Designing a minibinder against an iron-binding protein

The target was an iron-binding protein with this sequence: MPYSKEVNDRFYGVLNNPQEFSVGRFDPKDPDVATGMTGAPACGDVMKLQLKLDIDERIIDVKFKTYGCGSAIASSTMFVDMLKGKTIEEAKQIKDRDIAEALQLPPIKLHCSVLAEDSIKKAIENWEEKSEHRKHNQYDSSNDEVGQIT

The starting binder, 80 residues long, was: GPSPEEPLDLLALEAFRGFAEEAAEDEGEEGNVEEIVEAQMREFRKASLERKQYILSRAIEGYNESPEAAVKVMRELLSQ

Predicted complex (target, then binder):
């Protein structure tokens, strides 16, 4: 089954100009960066997603690295576009079907949109952990102990 | 087509290299990342398909804590 024009354009865009399509990384220890990595090793796909957030918890930049097929890579680029400018709460509402519909994914490639949804869930979990530890350490700075920050 | 193991080996190589490079950057170390990854992949390729999937899944879980945690998992499970 042939990929849509959108999938093909995004795949070749990443292949030829990866930085223009948000391929890269932020420092995972940056307190303003949320990181999520999800994989389906049985299917041969792995996605790393990083969100850079401002003080209002709005996603101001996104970087990703995806290992997998062309539809997995194209799905990642579409997901990145859907995330920019959203708050964490808005990002929680993005579902795999929204991604699959936007890319017109054939049934055999629907796991690519599930992978993208799972990666955002992991990134949000990372952000919530950092936010909780940031507040705790802020109040406990006199103790010198920086406990369970991941 | 290629065997199920070939795509997984390629995936693991790229992931392990990425994890090790990030861990080295975060620790400020200048170790031989490529030599370490090459040794790890030599052992990874020998593993059964099920074991490969297990190792990669565990490394991904570790990465969600930190790149260093992912590298620690790789070292422990590949006996290096």
């Amino acid at each position: 089954m042939p990929y849509s024009k959108e999938v093909n354009d995004r795949f070749y865009g990443v292949l030829n100009n990866p930085q223009e399509f948000s391929v890269g990384r932020f420092d995972p220890k940056d307190p303003d960066v949320a990181t999520g990595m999800t994989g389906a090793p049985a299917c041969g796909d792995v996605m790393k997603l990083q969100l850079k957030l401002d003080i209002d918890e709005r996603i101001i930049d996104v970087k990703f690295k995806t290992y997998g097929c062309g539809s997995a890579i194209a799905s990642s680029t579409m997901f990145v576009d859907m995330l920019k400018g959203k708050t964490i709460e808005e990002a929680k509402q993005i579902k795999d079907r929204d991604i699959a519909e936007a890319l017109q994914l054939p049934p055999i490639k629907l796991h690519c949109s599930v992978l993208a949804e799972d990666s955002i869930k992991k990134a949000i979990e990372n952000w919530e952990e950092k936010s909780e530890h940031r507040k705790h350490n802020q109040y406990d700075s006199s103790n010198d102990e920086v406990g369970q920050i991941t | 087509g290629p065997s199920p193991e070939e795509p997984l080996d390629l995936l693991a190589l790229e992931a392990f290299r990425g994890f090790a490079e990030e861990a080295a950057e975060d620790e400020g170390e200048e170790g031989n990342v490529e030599e370490i990854v090459e040794a790890q992949m030599r052992e990874f390729r020998k593993a059964s398909l099920e074991r490969k999937q297990y190792i990669l899944s565990r490394a991904i879980e570790g990465y969600n804590e930190s790149p260093e945690a992912a590298v620690k998992v790789m070292r422990e499970l590949l006996s290096q």

All structures here were computed, and every verdict on binding rests on a prediction rather than a measurement.

Step 1 was I60→F + Y63→D. In the starting design, our first baseline, binder I60 rested against target M37, T38 and V46, and binder Y63 against target T35, M37 and K48. Predicted binding was weaker, and the complex could not be modelled reliably. A bulkier residue at 60 may have fitted poorly, or aspartate may have been a poor substitute for the ring at 63.

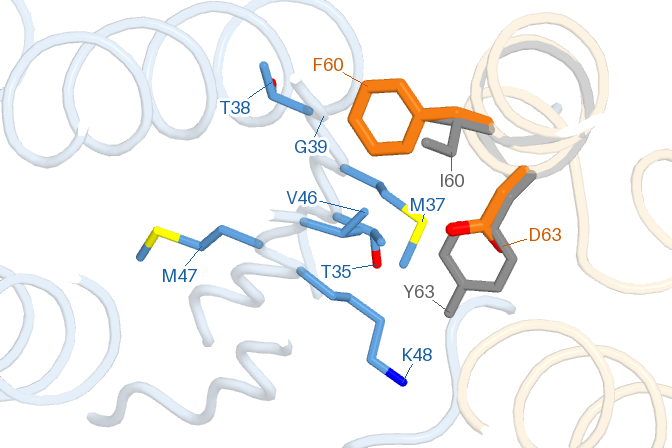
I60→F + Y63→D laid onto the earlier pose near target M37, V46 and K48, with old side chains gray, new ones orange and target residues blue. Throughout, dashed lines are the polar contacts of just the one model drawn; only those that persist from model to model count as bonds in the text.

Step 2 tried Y63→V + N64→H. The tyrosine's neighbor on the binder, N64, touched target M37 and hydrogen-bonded to its backbone. This variant was predicted to bind more weakly, with no trustworthy placement on the target. Both mutations altered residues around M37, so either could have been responsible.

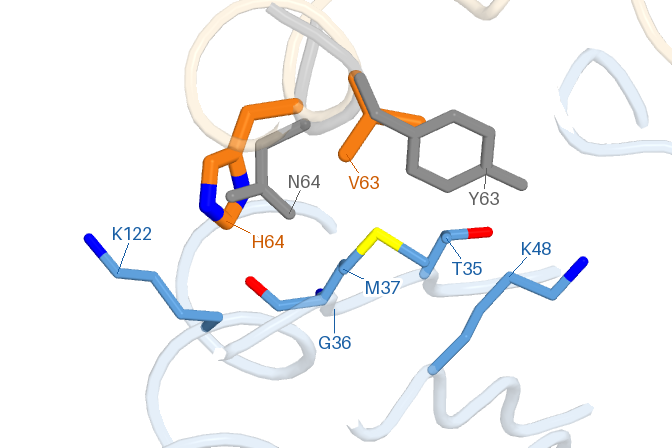
Y63→V + N64→H laid onto the earlier pose near target T35, M37 and K48.

In step 3, E25→R + I60→L changed a binder glutamate that formed a salt bridge with target R25, along with the isoleucine over target M37, T38 and V46. The pair was predicted to be harmful, and the binding geometry was uncertain. Arginine facing arginine is a plausible cause, though leucine's different branching could also have mattered.

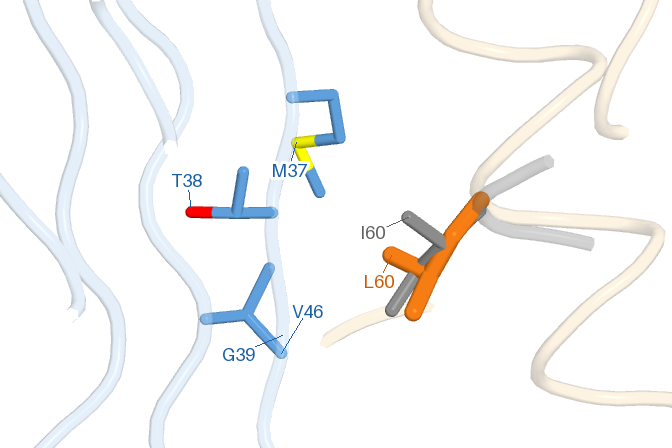
I60→L with target M37, T38, G39 and V46.

Step 4 was a single mutation, A15→M, at a binder alanine that only grazed target Y67. Predicted binding became much stronger. The methionine reached target V46 and Y67, and the binder shifted, bringing its I60 against target P41 and drawing its P67 off target P28. The longer nonpolar side chain probably filled space that alanine had left empty. This design became the baseline.

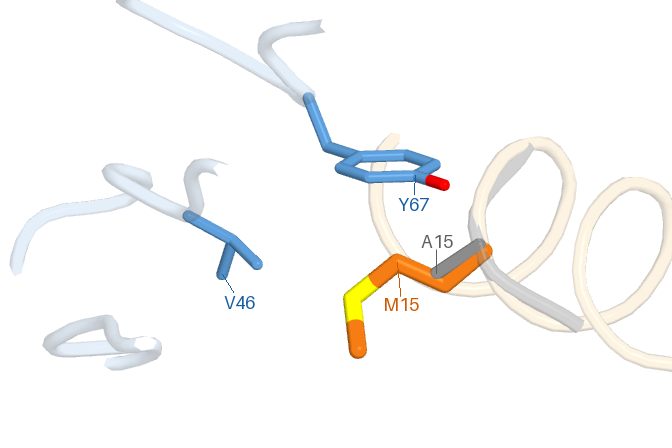
A15→M with target V46 and Y67, the old binder laid onto the new pose.

Step 5 combined D26→V + Y63→V. Binder D26 paired with target R25 but lay near the like charge of target D27, while binder Y63 now covered target M37 and K48. The result was much weaker predicted binding. V26 touched target K29, V63 kept only M37, and in the shifted pose binder F19 lost M37. Giving up a salt bridge and a broad ring together probably cost more than the valines returned.

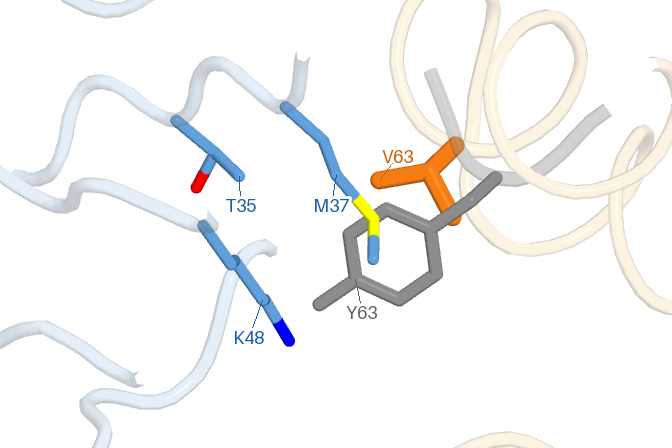
Y63→V with target T35, M37 and K48.

Step 6 brought E14→R + L56→I, where binder E14 lay against target Y67 and binder L56 against target P41. The design was predicted to bind far more weakly, and no dependable complex emerged. Positive charge near target K65 may have been unwelcome, but the two mutations could not be judged separately.

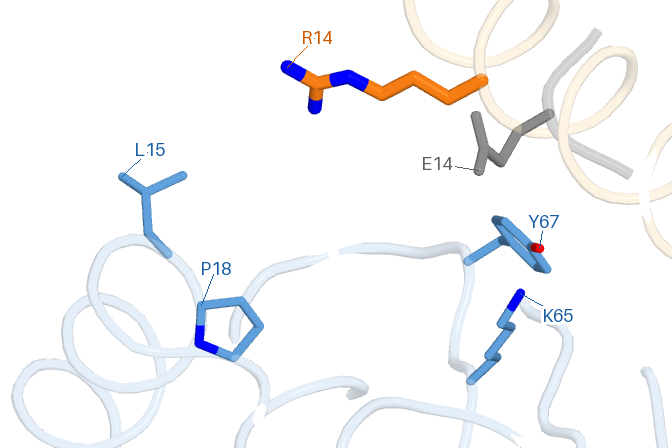
E14→R with target P18, K65 and Y67.

In step 7, L10→F + E25→K changed a binder leucine with no lasting target contact and the glutamate paired with target R25. Predicted binding weakened. F10 found no partner, K25 put a positive charge beside R25, and as the binder moved, its D26 also lost its bridge to that arginine. The charge reversal was the likelier culprit.

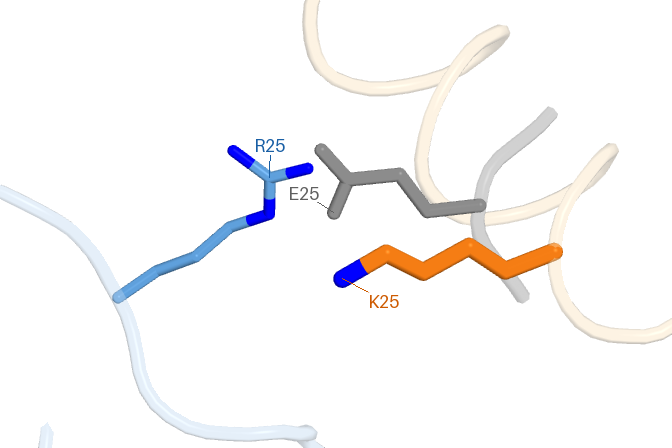
E25→K with target R25.

Step 8, P2→G + S3→Y, altered the binder's N-terminal loop, where neither residue consistently touched the target. These mutations were predicted to be harmful. The new residues made no regular contact either, so the interface offered no explanation.

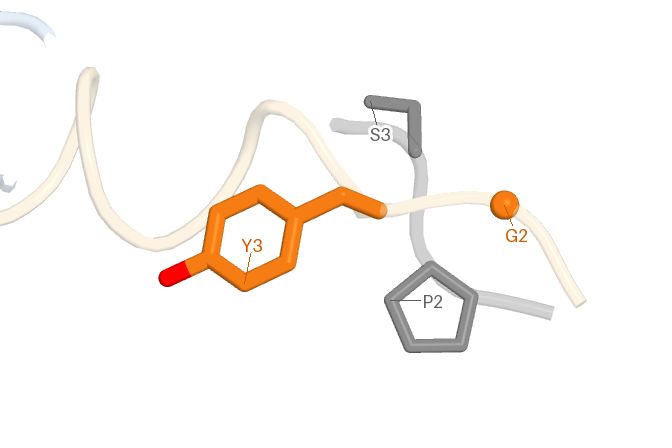
P2→G + S3→Y, the old binder laid onto the new pose, with no target residue close enough to draw.

Step 9 was E14→W + G18→E. Binder E14 touched target Y67, and binder G18 had no steady partner. The variant was predicted to bind much more tightly. The tryptophan spread across target K65, T66 and Y67, while E18 formed salt bridges with target R25, K48 and K65. The pose adjusted, so that binder E21 gained a bridge to R25, binder E22 and D26 lost theirs, and D26 paired with target K29. A broad ring on the target's strand and an acid among basic residues both made chemical sense, and both went into the new baseline.

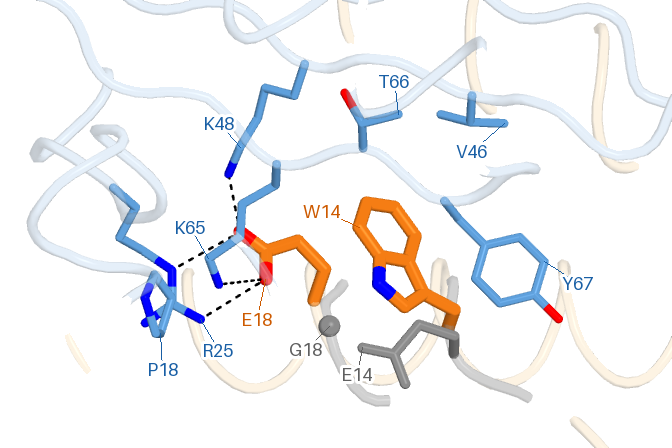
E14→W + G18→E with target R25, K48, K65, T66 and Y67.

Step 10 made just N64→D. The binder's asparagine touched target M37 and K122 and hydrogen-bonded to the M37 backbone. Predicted binding was far weaker. Aspartate gained a salt bridge with K122 but lost both interactions with M37. Asparagine's amide can donate a hydrogen bond and a carboxylate cannot, so the backbone bond was probably worth more than the new charge pair.

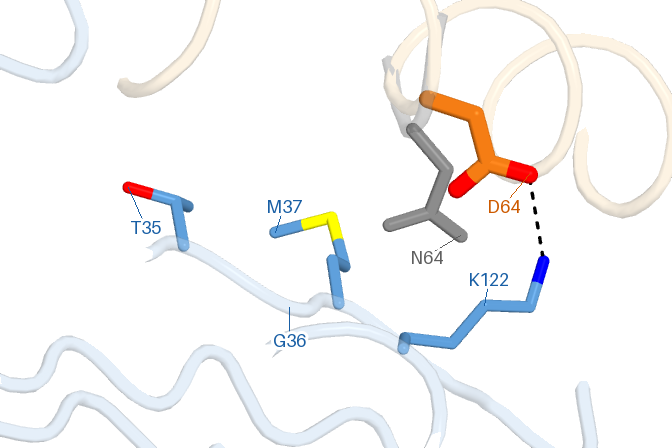
N64→D with target G36, M37 and K122.

Step 11 paired E18→L + D26→Y. Binder E18 held its salt bridges to target R25, K48 and K65, and binder D26 bridged to target K29 while sitting near target D27. The combination was predicted to be helpful. L18 lay against K65, and Y26 stretched along the target loop from R25 to P28, hydrogen-bonding to the R25 backbone. Binder E27 picked up the bridge to K29. Covering the loop and removing a repulsion may have outweighed the lost bridges, although leucine's own contribution was unknown. The baseline took on both mutations.

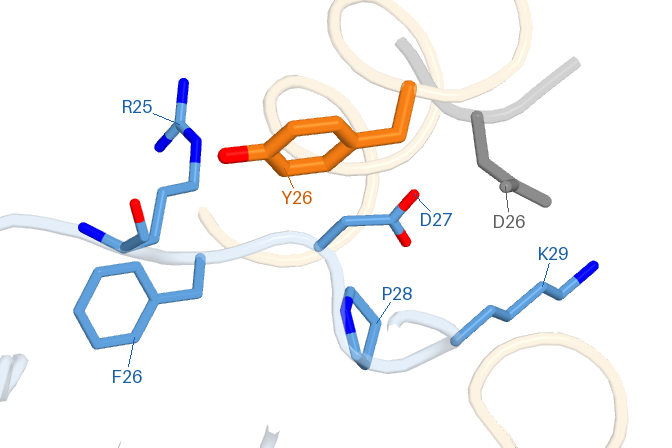
D26→Y with target R25, F26, D27, P28 and K29.

In step 12, E68→Y replaced a binder glutamate that formed a salt bridge with target K29. The design was predicted to bind more weakly. The tyrosine found no stable contact, which suggested that a useful charge pair had been traded for nothing.

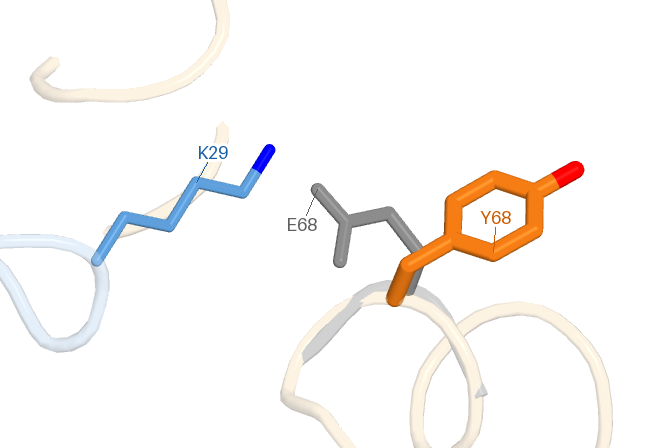
E68→Y with target K29.

Step 13 was Y26→F + Y63→Q. Binder Y26 covered the target's R25 to P28 loop and bonded to its backbone, and binder Y63 lay over target T35, M37 and K48. Predicted binding fell sharply. Phenylalanine kept the loop contacts but lacked the hydrogen bond, and glutamine only brushed M37. Binder W14 also lost target K65 and T66. The missing hydroxyl, the missing ring at 63, or both could account for the drop.

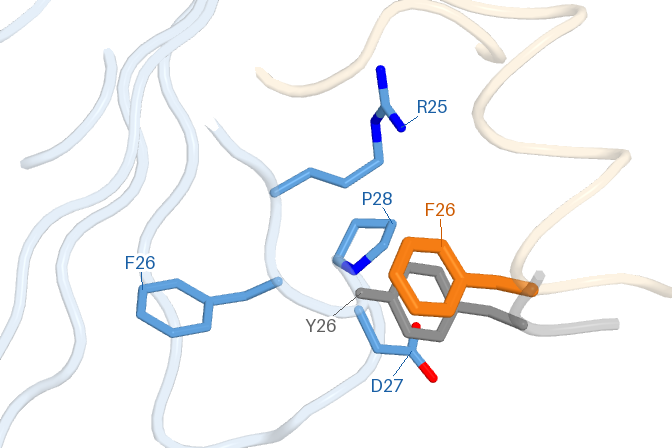
Y26→F with target R25, F26, D27 and P28.

Step 14 tested L18→R, at the binder leucine resting on target K65. It was predicted to be very harmful. Arginine still touched K65 but brought a like charge next to it. Since glutamate and leucine had both been accommodated here, repulsion was the likely reason.

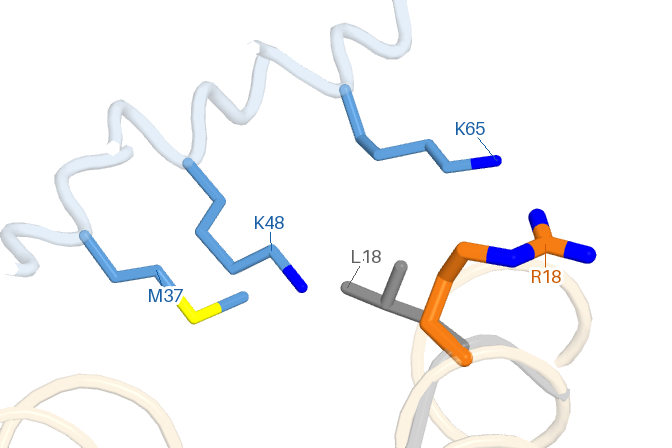
L18→R with target M37, K48 and K65.

Step 15 joined I60→Y + E68→L. Binder I60 now sat on target M37, T38 and G39, and binder E68 paired with target K29. Much weaker binding was predicted, without a reliable arrangement of the two proteins. The ring may have been too large for a spot so near the target's strand, and leucine could not have kept the salt bridge.

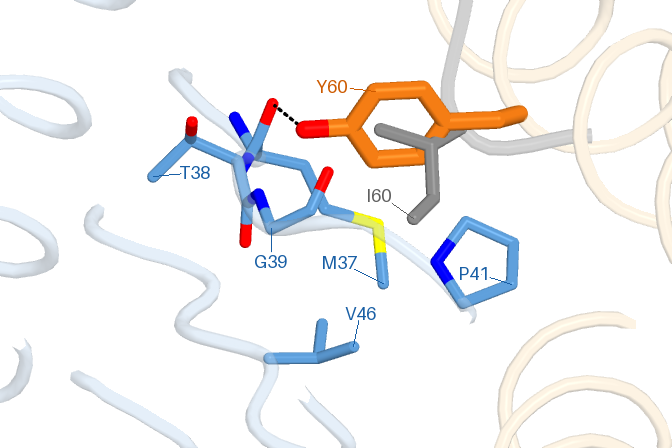
I60→Y with target M37, T38, G39 and V46.

Step 16 introduced L11→N + Y26→M. Binder L11 nestled among target P41, V46 and Y67, and binder Y26 lined the R25 to P28 loop. The variant was predicted to bind far more weakly. N11 exchanged those nonpolar contacts for a hydrogen bond to the backbone of target G44, and M26 retained only P28. One new bond apparently could not offset the thinner packing at both sites.

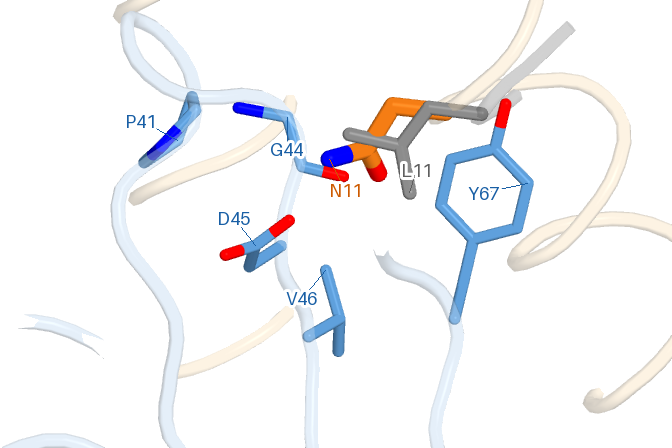
L11→N with target P41, G44, V46 and Y67.

In step 17, L11→R changed the same leucine among target P41, V46 and Y67, this time alone. Predicted binding was again much weaker. Arginine merely skimmed target C43 and G44, and the binder moved, its L8 leaving target P41 and its W14 leaving target V46 and K65. As with asparagine, a polar side chain seemed ill suited to this hydrophobic patch.

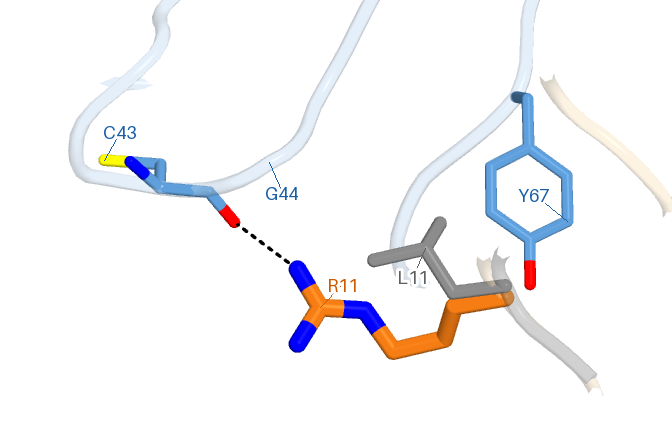
L11→R with target C43, G44 and Y67, the old binder laid onto the new pose.

Step 18 was L8→F + F19→I, where binder L8 touched target P41 and binder F19 touched target M37. The pair was predicted to be harmful. F8 reached both P41 and A42, but I19 fell out of contact, and binder L11 and S57 lost P41. The shorter residue at 19 may have left a gap, or the ring at 8 may have displaced its neighbors.

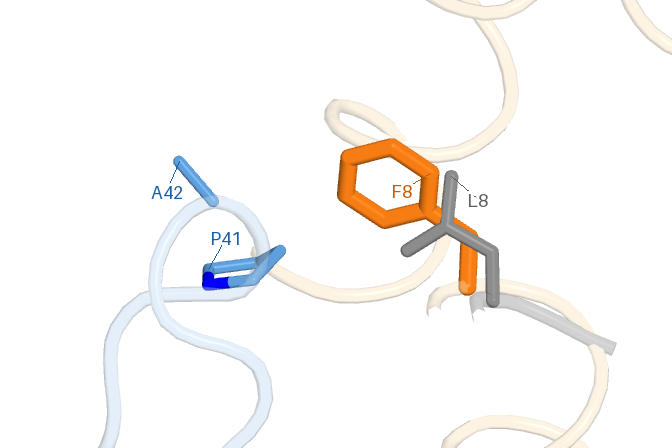
L8→F with target P41 and A42.

The best design overall was the baseline from step 11, carrying E14→W + A15→M + G18→L + D26→Y. Its interface was modelled with confidence, and it was predicted to bind much more tightly than the start.

Its sequence was: GPSPEEPLDLLALWMFRLFAEEAAEYEGEEGNVEEIVEAQMREFRKASLERKQYILSRAIEGYNESPEAAVKVMRELLSQ

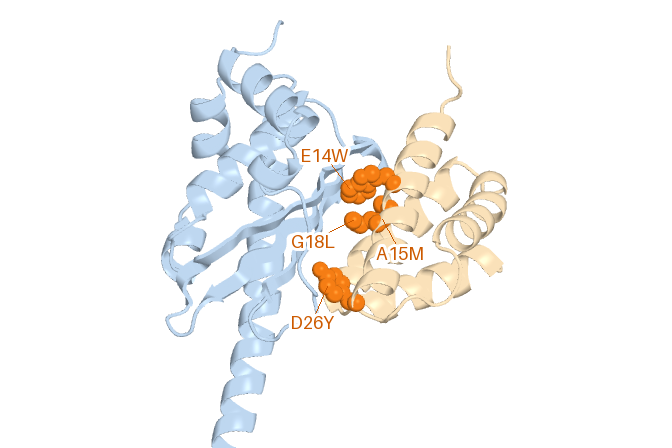
The whole final complex, with the target pale blue, the binder pale orange and the side chains that differ from the start as orange spheres.

So what did this target want? The predictions favored nonpolar coverage of its strands and the nearby P41, supplied mostly by the binder's first and third helices. That meant leucine at binder position 11 among target P41, V46 and Y67, and a broad aromatic at 14 over target K65 to Y67. Around target M37, it meant methionine at 15, whose contact had moved there by the final design, together with F19, I60 and Y63. The evidence for 14, 19, 60 and 63 came only from paired mutations.

The predictions also favored backbone hydrogen bonds, from binder N64 to target M37 and from binder Y26 to target R25, with the tyrosine ring covering the loop. Acids at binder positions 25 and 68 suited target R25 and K29. The changes to avoid were positive charge at 18 and probably 25, polar residues at 11, aspartate at 64 and, less certainly, rings at 60 or the loss of the ring at 63.